The target is an anti-sigma factor antagonist from Cyanophyceae.

Target sequence: MSVVVSTFQPMVIQPPETLDVSTAPVFQADLMAAIAASSADIWVDMAEVTSLDSAGLMALVTGLTRAQSLNREFYLCNVSSSARIVFELTQLDRIFAFKEESLPAKPLAA

Starting nanobody binder, numbered sequentially along its chain: EVQLVESGGGLVQAGGSLRLSCVASGIIDDDDALAWYRQPPGNERDWVATIGEDFPLYADSVKGRFTVSRDNAKNTLYLQMNSLEPEDTATYYCWDFKNRIWGQGTLVTVSS

Backbone model:
């Protein structure tokens, strides 16, 4: 029996509490850089997000498109019921993959 | 396999209008979402507009001037661009979220 020692670590990124016109450009830049730095699927942990406007949605859509263009999955997790309504009203719930579970296991389990 | 082909780009003076089309070679499902992106010279692709079945969403820079629409019977996505400004100069691409494909792009040049 051989043991394959590999670390599979998803890329997890957390937007700020307010993901809006004032914060979305920085978040988008950080997201795009993280996507470029790794080959992992992307998990966006929305747990802290309580305010989301069109600029925040644009940042998420841009990241989604980039990940899919690179044949990688893009997941939203811990999306609040209030944030979920924003996705549904804009019909963007049709393009995002929502996960109800907690974040994947952390890489610090050394 | 779905392919997307954009058309309708060209040279237009500021204040003018253009209508872009993106024709898919296959069926576009009602639950698919389609988008327009643009790439200004020397820059990254920027989101312009997205439309699901019938609800559009726009970038702030184009809201009120651009209208996205789709005709599923013709497998076609449209972008009506009014009140064009030189800053709208870019190659415009369509994107299909479900099929995960880009079109080839169509160039729009807005001169002052």
């Amino acid at each position: 029996m051989s043991v394959v020692v590999s670390t599979f670590q998803p890329m997890v990124i957390q937007p700020p509490e307010t993901l809006d016109v004032s914060t979305a450009p920085v978040f988008q830049a950080d997201l795009m850089a993280a996507i470029a730095a790794s080959s992992a699927d992307i998990w966006v942990d929305m747990a802290e997000v309580t305010s989301l406007d069109s600029a925040g949605l644009m940042a998420l859509v841009t990241g989604l498109t980039r990940a899919q263009s690179l044949n990688r999955e893009f997941y939203l997790c811990n999306v609040s019921s209030s944030a979920r309504i924003v996705f549904e009203l804009t019909q963007l719930d049709r393009i995002f993959a929502f996960k109800e579970e907690s974040l994947p296991a952390k890489p610090l389990a050394a | 396999e779905v392919q997307l082909v954009e058309s309708g780009g060209g040279l237009v003076q500021a204040g003018g209008s253009l209508r872009l089309s993106c024709v898919a070679s296959g069926i576009i499902d009602d639950d698919d979402a389609l988008a327009w992106y643009r790439q200004p010279p020397g820059n990254e692709r920027d989101w312009v507009a997205t439309i699901g079945e019938d609800f559009p969403l726009y970038a702030d820079s184009v809201k009120g001037r651009f209208t996205v629409s789709r005709d599923n019977a013709k497998n076609t996505l449209y972008l009506q661009m009014n009140s064009l400004e030189p800053e709208d100069t870019a190659t415009y691409y369509c994107w299909d979220f479900k099929n995960r494909i880009w079109g080839q792009g169509t160039l729009v040049t807005v001169s002052s």

All structures and effects on binding described here are computational predictions, not measurements.

## Design 1: F97V

With F97V introduced, predicted affinity falls, and the parent sequence stays. In the binder's CDR3, F97 rests against the target's helical residues V61, L64 and I95. The variant has no reliable pose, perhaps because valine is too short to cover this hydrophobic patch.

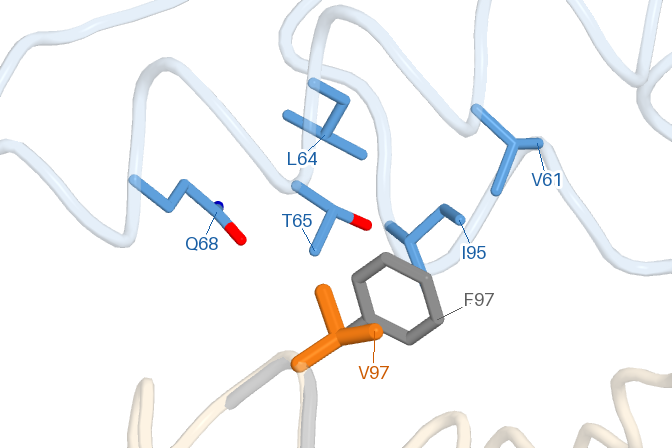
F97V overlaid on the parent pose, with the old side chain gray, the new one orange and target V61, L64 and I95 blue. Here and below, any dashes link polar atoms that lie close in one sampled model; a bond that most other predictions lack is treated as absent in the text.

## Design 2: F55G+P56A

Relative to the parent sequence, F55G+P56A gives a poorer predicted binder and is dropped. In CDR2, F55 lies against target L89, T90 and Q91 and makes a backbone hydrogen bond to Q91, while P56 has no consistent contact. The variant cannot be placed confidently. Lost packing or a floppier loop could be responsible.

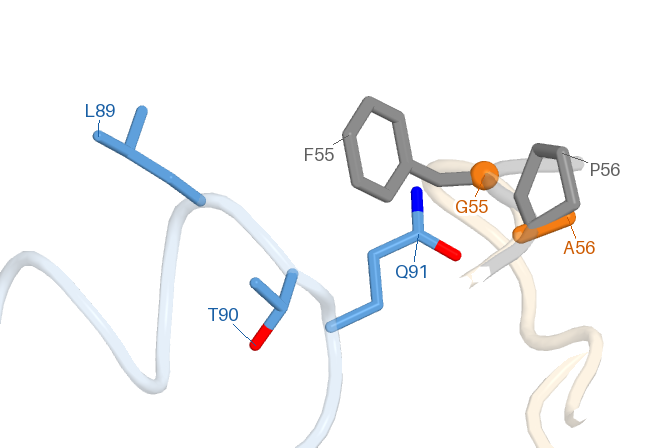
F55G+P56A overlaid on the parent pose, near target L89, T90 and Q91.

## Design 3: L57A+F97I

L57A+F97I is classed as reducing predicted affinity and is not kept. The binder's CDR2 residue L57 touches the target's own L57, and F97 covers the hydrophobic patch. Both edits shrink nonpolar side chains, but with no dependable pose their effects cannot be separated.

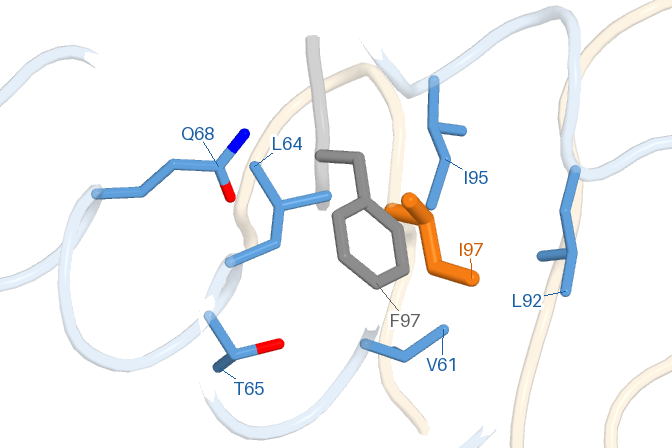
F97I with target V61, L64 and I95.

## Design 4: D31W+F97Y

D31W+F97Y is predicted to make the nanobody bind better, and this becomes the parent sequence. Y97 keeps the aromatic packing on target V61, L64 and I95 and adds a hydroxyl. In CDR1, D31 only grazed target R94, and W31 finds no lasting contact.

Binder D32 now packs and forms a salt bridge with R94, while D30 loses its backbone hydrogen bond to R94 and F55 leaves target L89. This comparison alone cannot credit either edit.

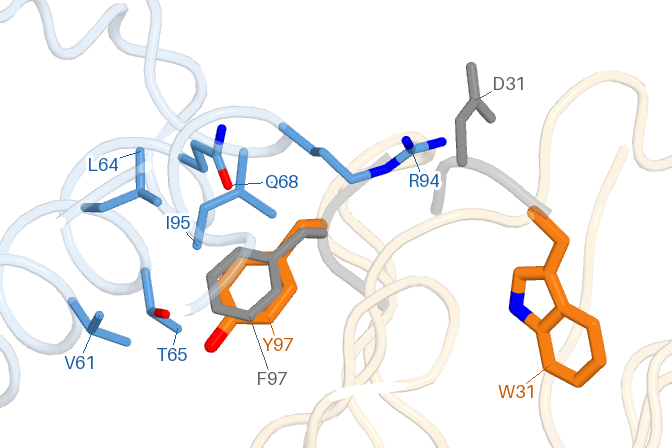
D31W+F97Y with target V61, L64, R94 and I95.

## Design 5: F55W+L57Q+Y97G

F55W+L57Q+Y97G is predicted to underperform the parent sequence by far and is discarded. It enlarges the ring lying on target T90 and Q91, makes polar a leucine that now touches target T90 and L92, and removes the ring from the hydrophobic patch. Any of these could account for the lack of a clear pose.

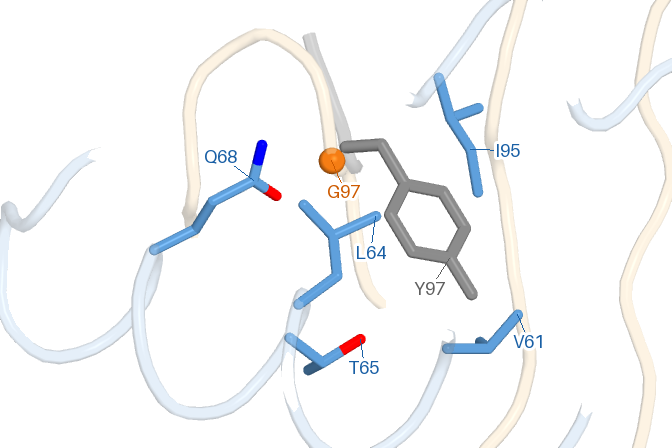
Y97G overlaid on the parent pose, near target V61, L64 and I95.

## Design 6: W95L

With W95L, predicted affinity drops sharply, so the parent sequence stands. W95 in CDR3 lies against T65 and Q68 on a target helix. The leucine variant has no trustworthy pose, suggesting that this surface needs the broad face of the indole.

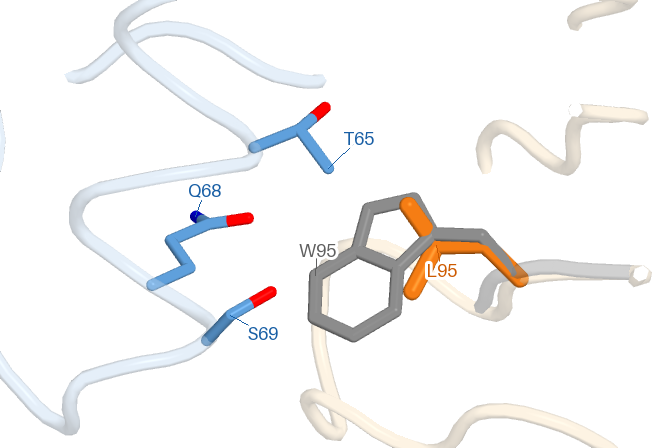
W95L overlaid on the parent pose, near target T65 and Q68.

## Design 7: D32N

D32N gives a much poorer predicted binder than the parent sequence and is dropped. Asparagine is close to aspartate in shape but lacks the charge for D32's salt bridge with target R94. The pose becomes uncertain, so that charge probably matters in this background.

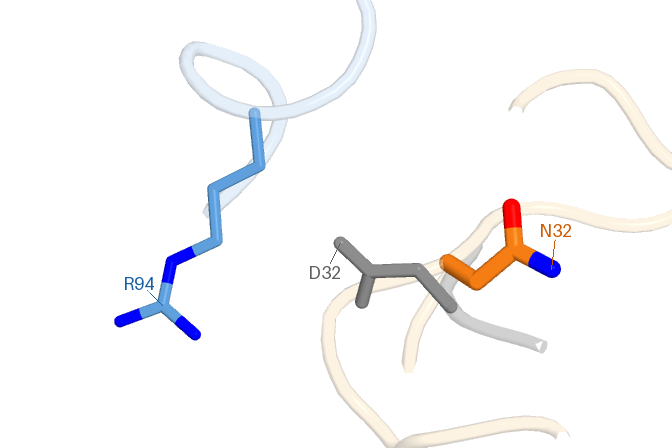
D32N with target R94.

## Design 8: D32N+Y97F

D32N+Y97F is classed as strongly reducing predicted affinity and is not kept. It removes both the charge facing target R94 and the hydroxyl beside the hydrophobic patch, and no firm pose emerges. D32N alone already causes a large loss, so this says little about Y97F.

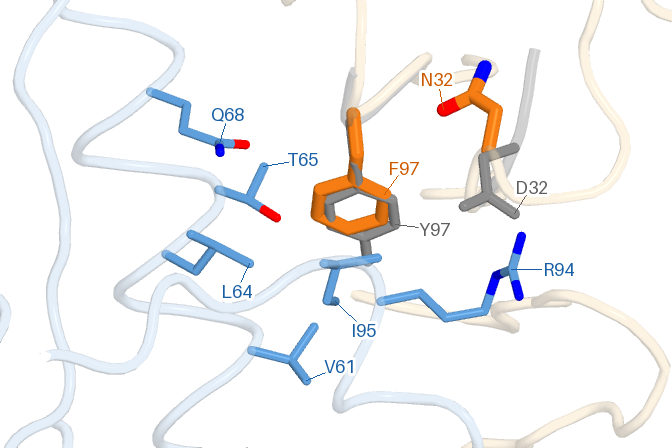
D32N+Y97F overlaid on the parent pose, near target V61, L64, R94 and I95.

## Design 9: R100E

R100E is expected to make binding far worse, leaving the parent sequence unchanged. R100 in CDR3 packs against target Q68 and forms a salt bridge with E73 in a target loop. The variant has no reliable placement, plausibly because glutamate turns that attraction into repulsion.

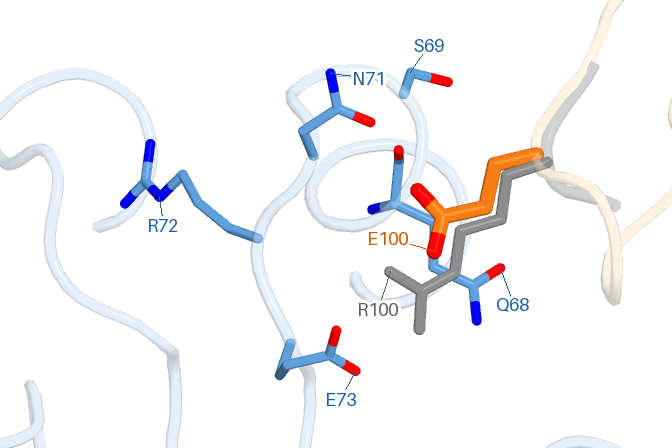
R100E overlaid on the parent pose, near target Q68 and E73.

## Design 10: T50V

T50V falls far short of the parent sequence in predicted binding and is discarded. T50 in CDR2 only brushes target V61 and L92, yet replacing its hydroxyl with a methyl leaves no convincing pose. The contacts do not explain so large an effect.

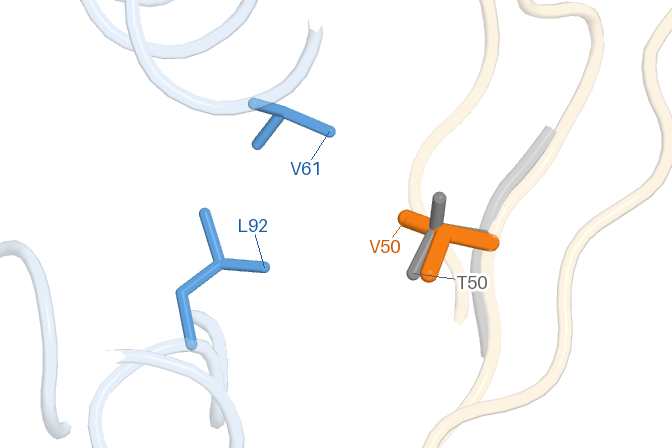
T50V overlaid on the parent pose, near target V61 and L92.

## Design 11: W31D

With W31D, predicted affinity rises, giving a new parent sequence. Where W31 had no steady partner, the restored aspartate packs against target R94, a suitable neighbor for an acid. D32 gives up its packing and salt bridge there, and Y97 gains a hydrogen bond to target T65.

This sequence differs from the start only by F97Y, so the tyrosine is a predicted gain by itself, and W31 was holding design 4 back.

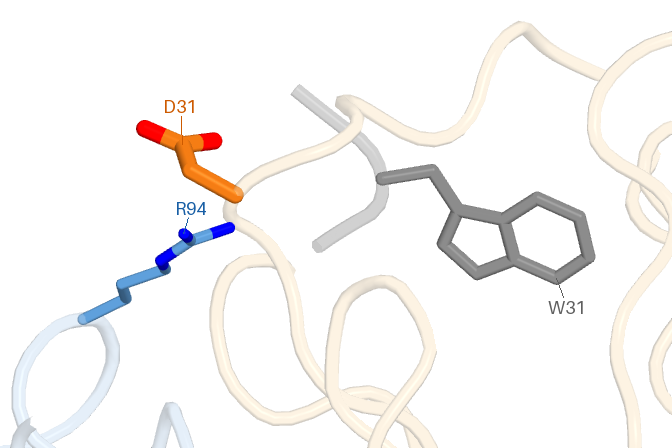
W31D with target R94, the previous binder overlaid on the new pose.

## Design 12: F55L

Compared with the parent sequence, F55L makes a poorer predicted binder and is dropped. L55 retains the packing on target T90 and Q91 and the backbone hydrogen bond to Q91. Binder A33 loses touch with target I95, which may reflect a small shift, but the contacts offer no clear cause.

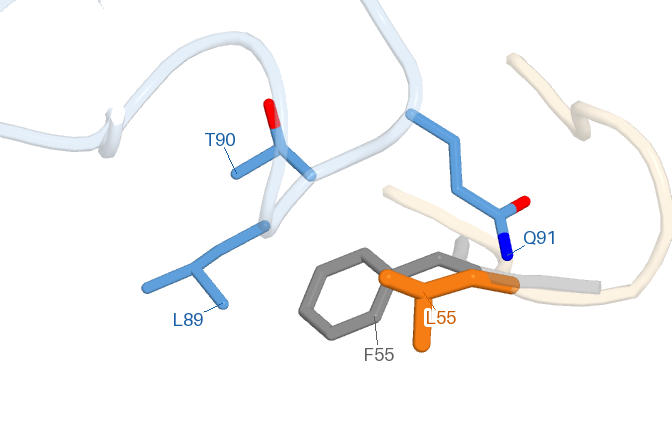
F55L with target L89, T90 and Q91.

## Design 13: T50V+W95F

T50V+W95F is classed as a large loss of predicted affinity and is not kept. Phenylalanine offers target T65 and Q68 a smaller ring than tryptophan, and the pose is unresolved. Since T50V was very costly alone, the effect of W95F remains unknown.

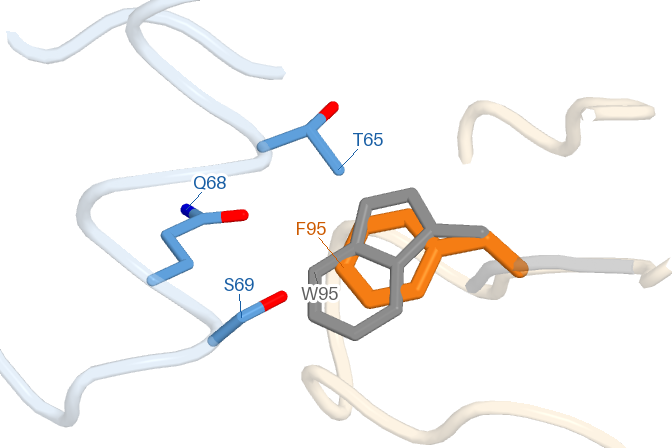
W95F overlaid on the parent pose, near target T65 and Q68.

## Design 14: D31E+T50L+Y97Q

D31E+T50L+Y97Q is predicted to make binding far worse, and the parent sequence stays. It lengthens the acid at target R94, adds bulk near target V61 and L92, and puts a polar amide on the hydrophobic patch. No dependable pose results, and no single edit can be blamed.

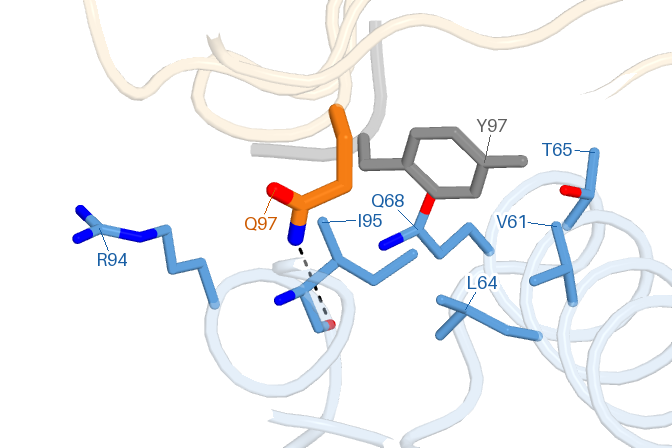
Y97Q with target V61, L64, T65 and I95.

## Design 15: G52H

G52H is expected to underperform the parent sequence badly and is discarded. G52 in CDR2 makes only glancing contact with target Q91, and the variant cannot be positioned with confidence. Histidine may crowd the target loop or disturb a backbone shape that depends on glycine.

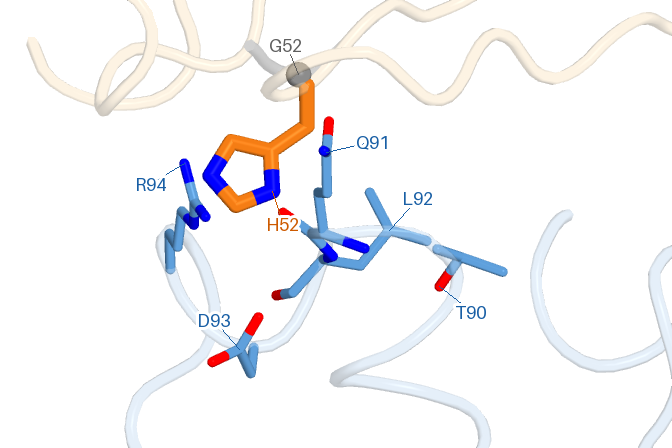
G52H overlaid on the parent pose, near target T90, Q91 and L92.

## Design 16: D54Y+R100Y

With D54Y+R100Y, predicted affinity falls steeply, so neither edit is kept. D54 in CDR2 hydrogen bonds to target Q91, including through the backbone, and R100 pairs with target E73. The variant lacks a clear pose, possibly because bulky neutral rings cannot reproduce one or both of these polar pairings.

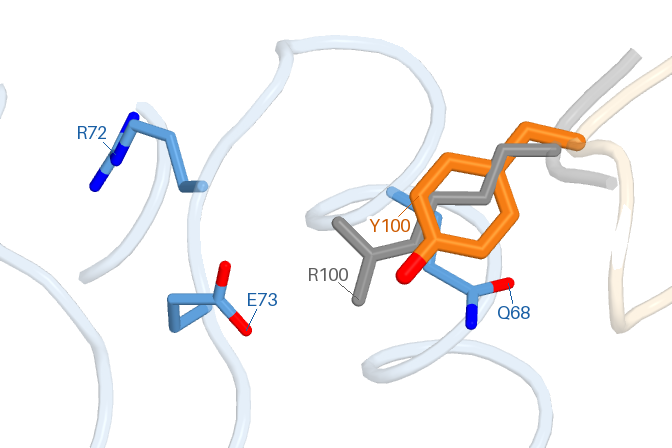
R100Y with target Q68, R72 and E73.

## Design 17: F55I+L57A+N99R

F55I+L57A+N99R makes a better predicted binder than the parent sequence and replaces it. I55 keeps the packing on target T90 and Q91 and the backbone hydrogen bond. A57 still touches target L92 but no longer T90. Position 99 in CDR3 has no steady contact before or after.

Elsewhere, binder W47 gains packing on target V61, T50 packs against L92, and D60 hydrogen bonds to S54. Binder A33 leaves target I95, and Y97 loses its V61 contact and its hydrogen bond to T65. Smaller CDR2 side chains may let the binder settle differently, though none of the edits is tested alone.

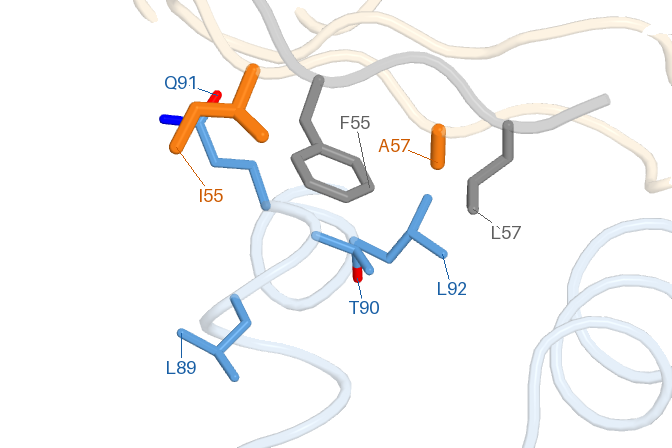
F55I+L57A with target T90, Q91 and L92.

## What the predictions favor

The best sequence is design 17, which carries F55I+L57A+F97Y+N99R. It is predicted to bind far better than the start, with moderate confidence in the modelled interface.

Final sequence: EVQLVESGGGLVQAGGSLRLSCVASGIIDDDDALAWYRQPPGNERDWVATIGEDIPAYADSVKGRFTVSRDNAKNTLYLQMNSLEPEDTATYYCWDYKRRIWGQGTLVTVSS

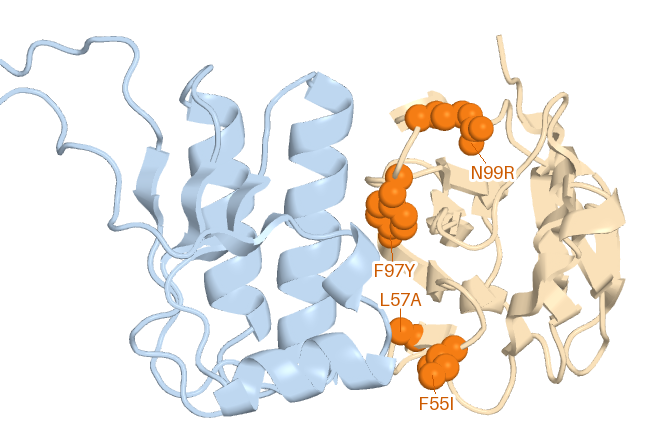
The final complex, with the target pale blue, the binder pale orange and side chains that differ from the start as orange spheres.

On the target's helical face, the predictions favor large aromatics: binder Y97 over L64 and I95, and W95 over T65 and Q68. Framework residues complete this surface, with W47 on target M58 and V61, Y37 and W102 on T65, and D60 and K63 hydrogen bonding to S54.

Around target Q91, they favor a CDR2 that keeps G52 and the hydrogen bonds from E53, D54 and position 55. That position suits phenylalanine, or isoleucine alongside A57 and R99, while leucine fares worse. Complementary charges flank the site, with binder R100 facing target E73, and E53 and the CDR1 aspartates on the R94 side.

The predictions argue against small aliphatic side chains at binder positions 95 and 97, an acid at 100, bulk at 31 or 52, valine at 50, and neutralizing D32, at least when it pairs with target R94.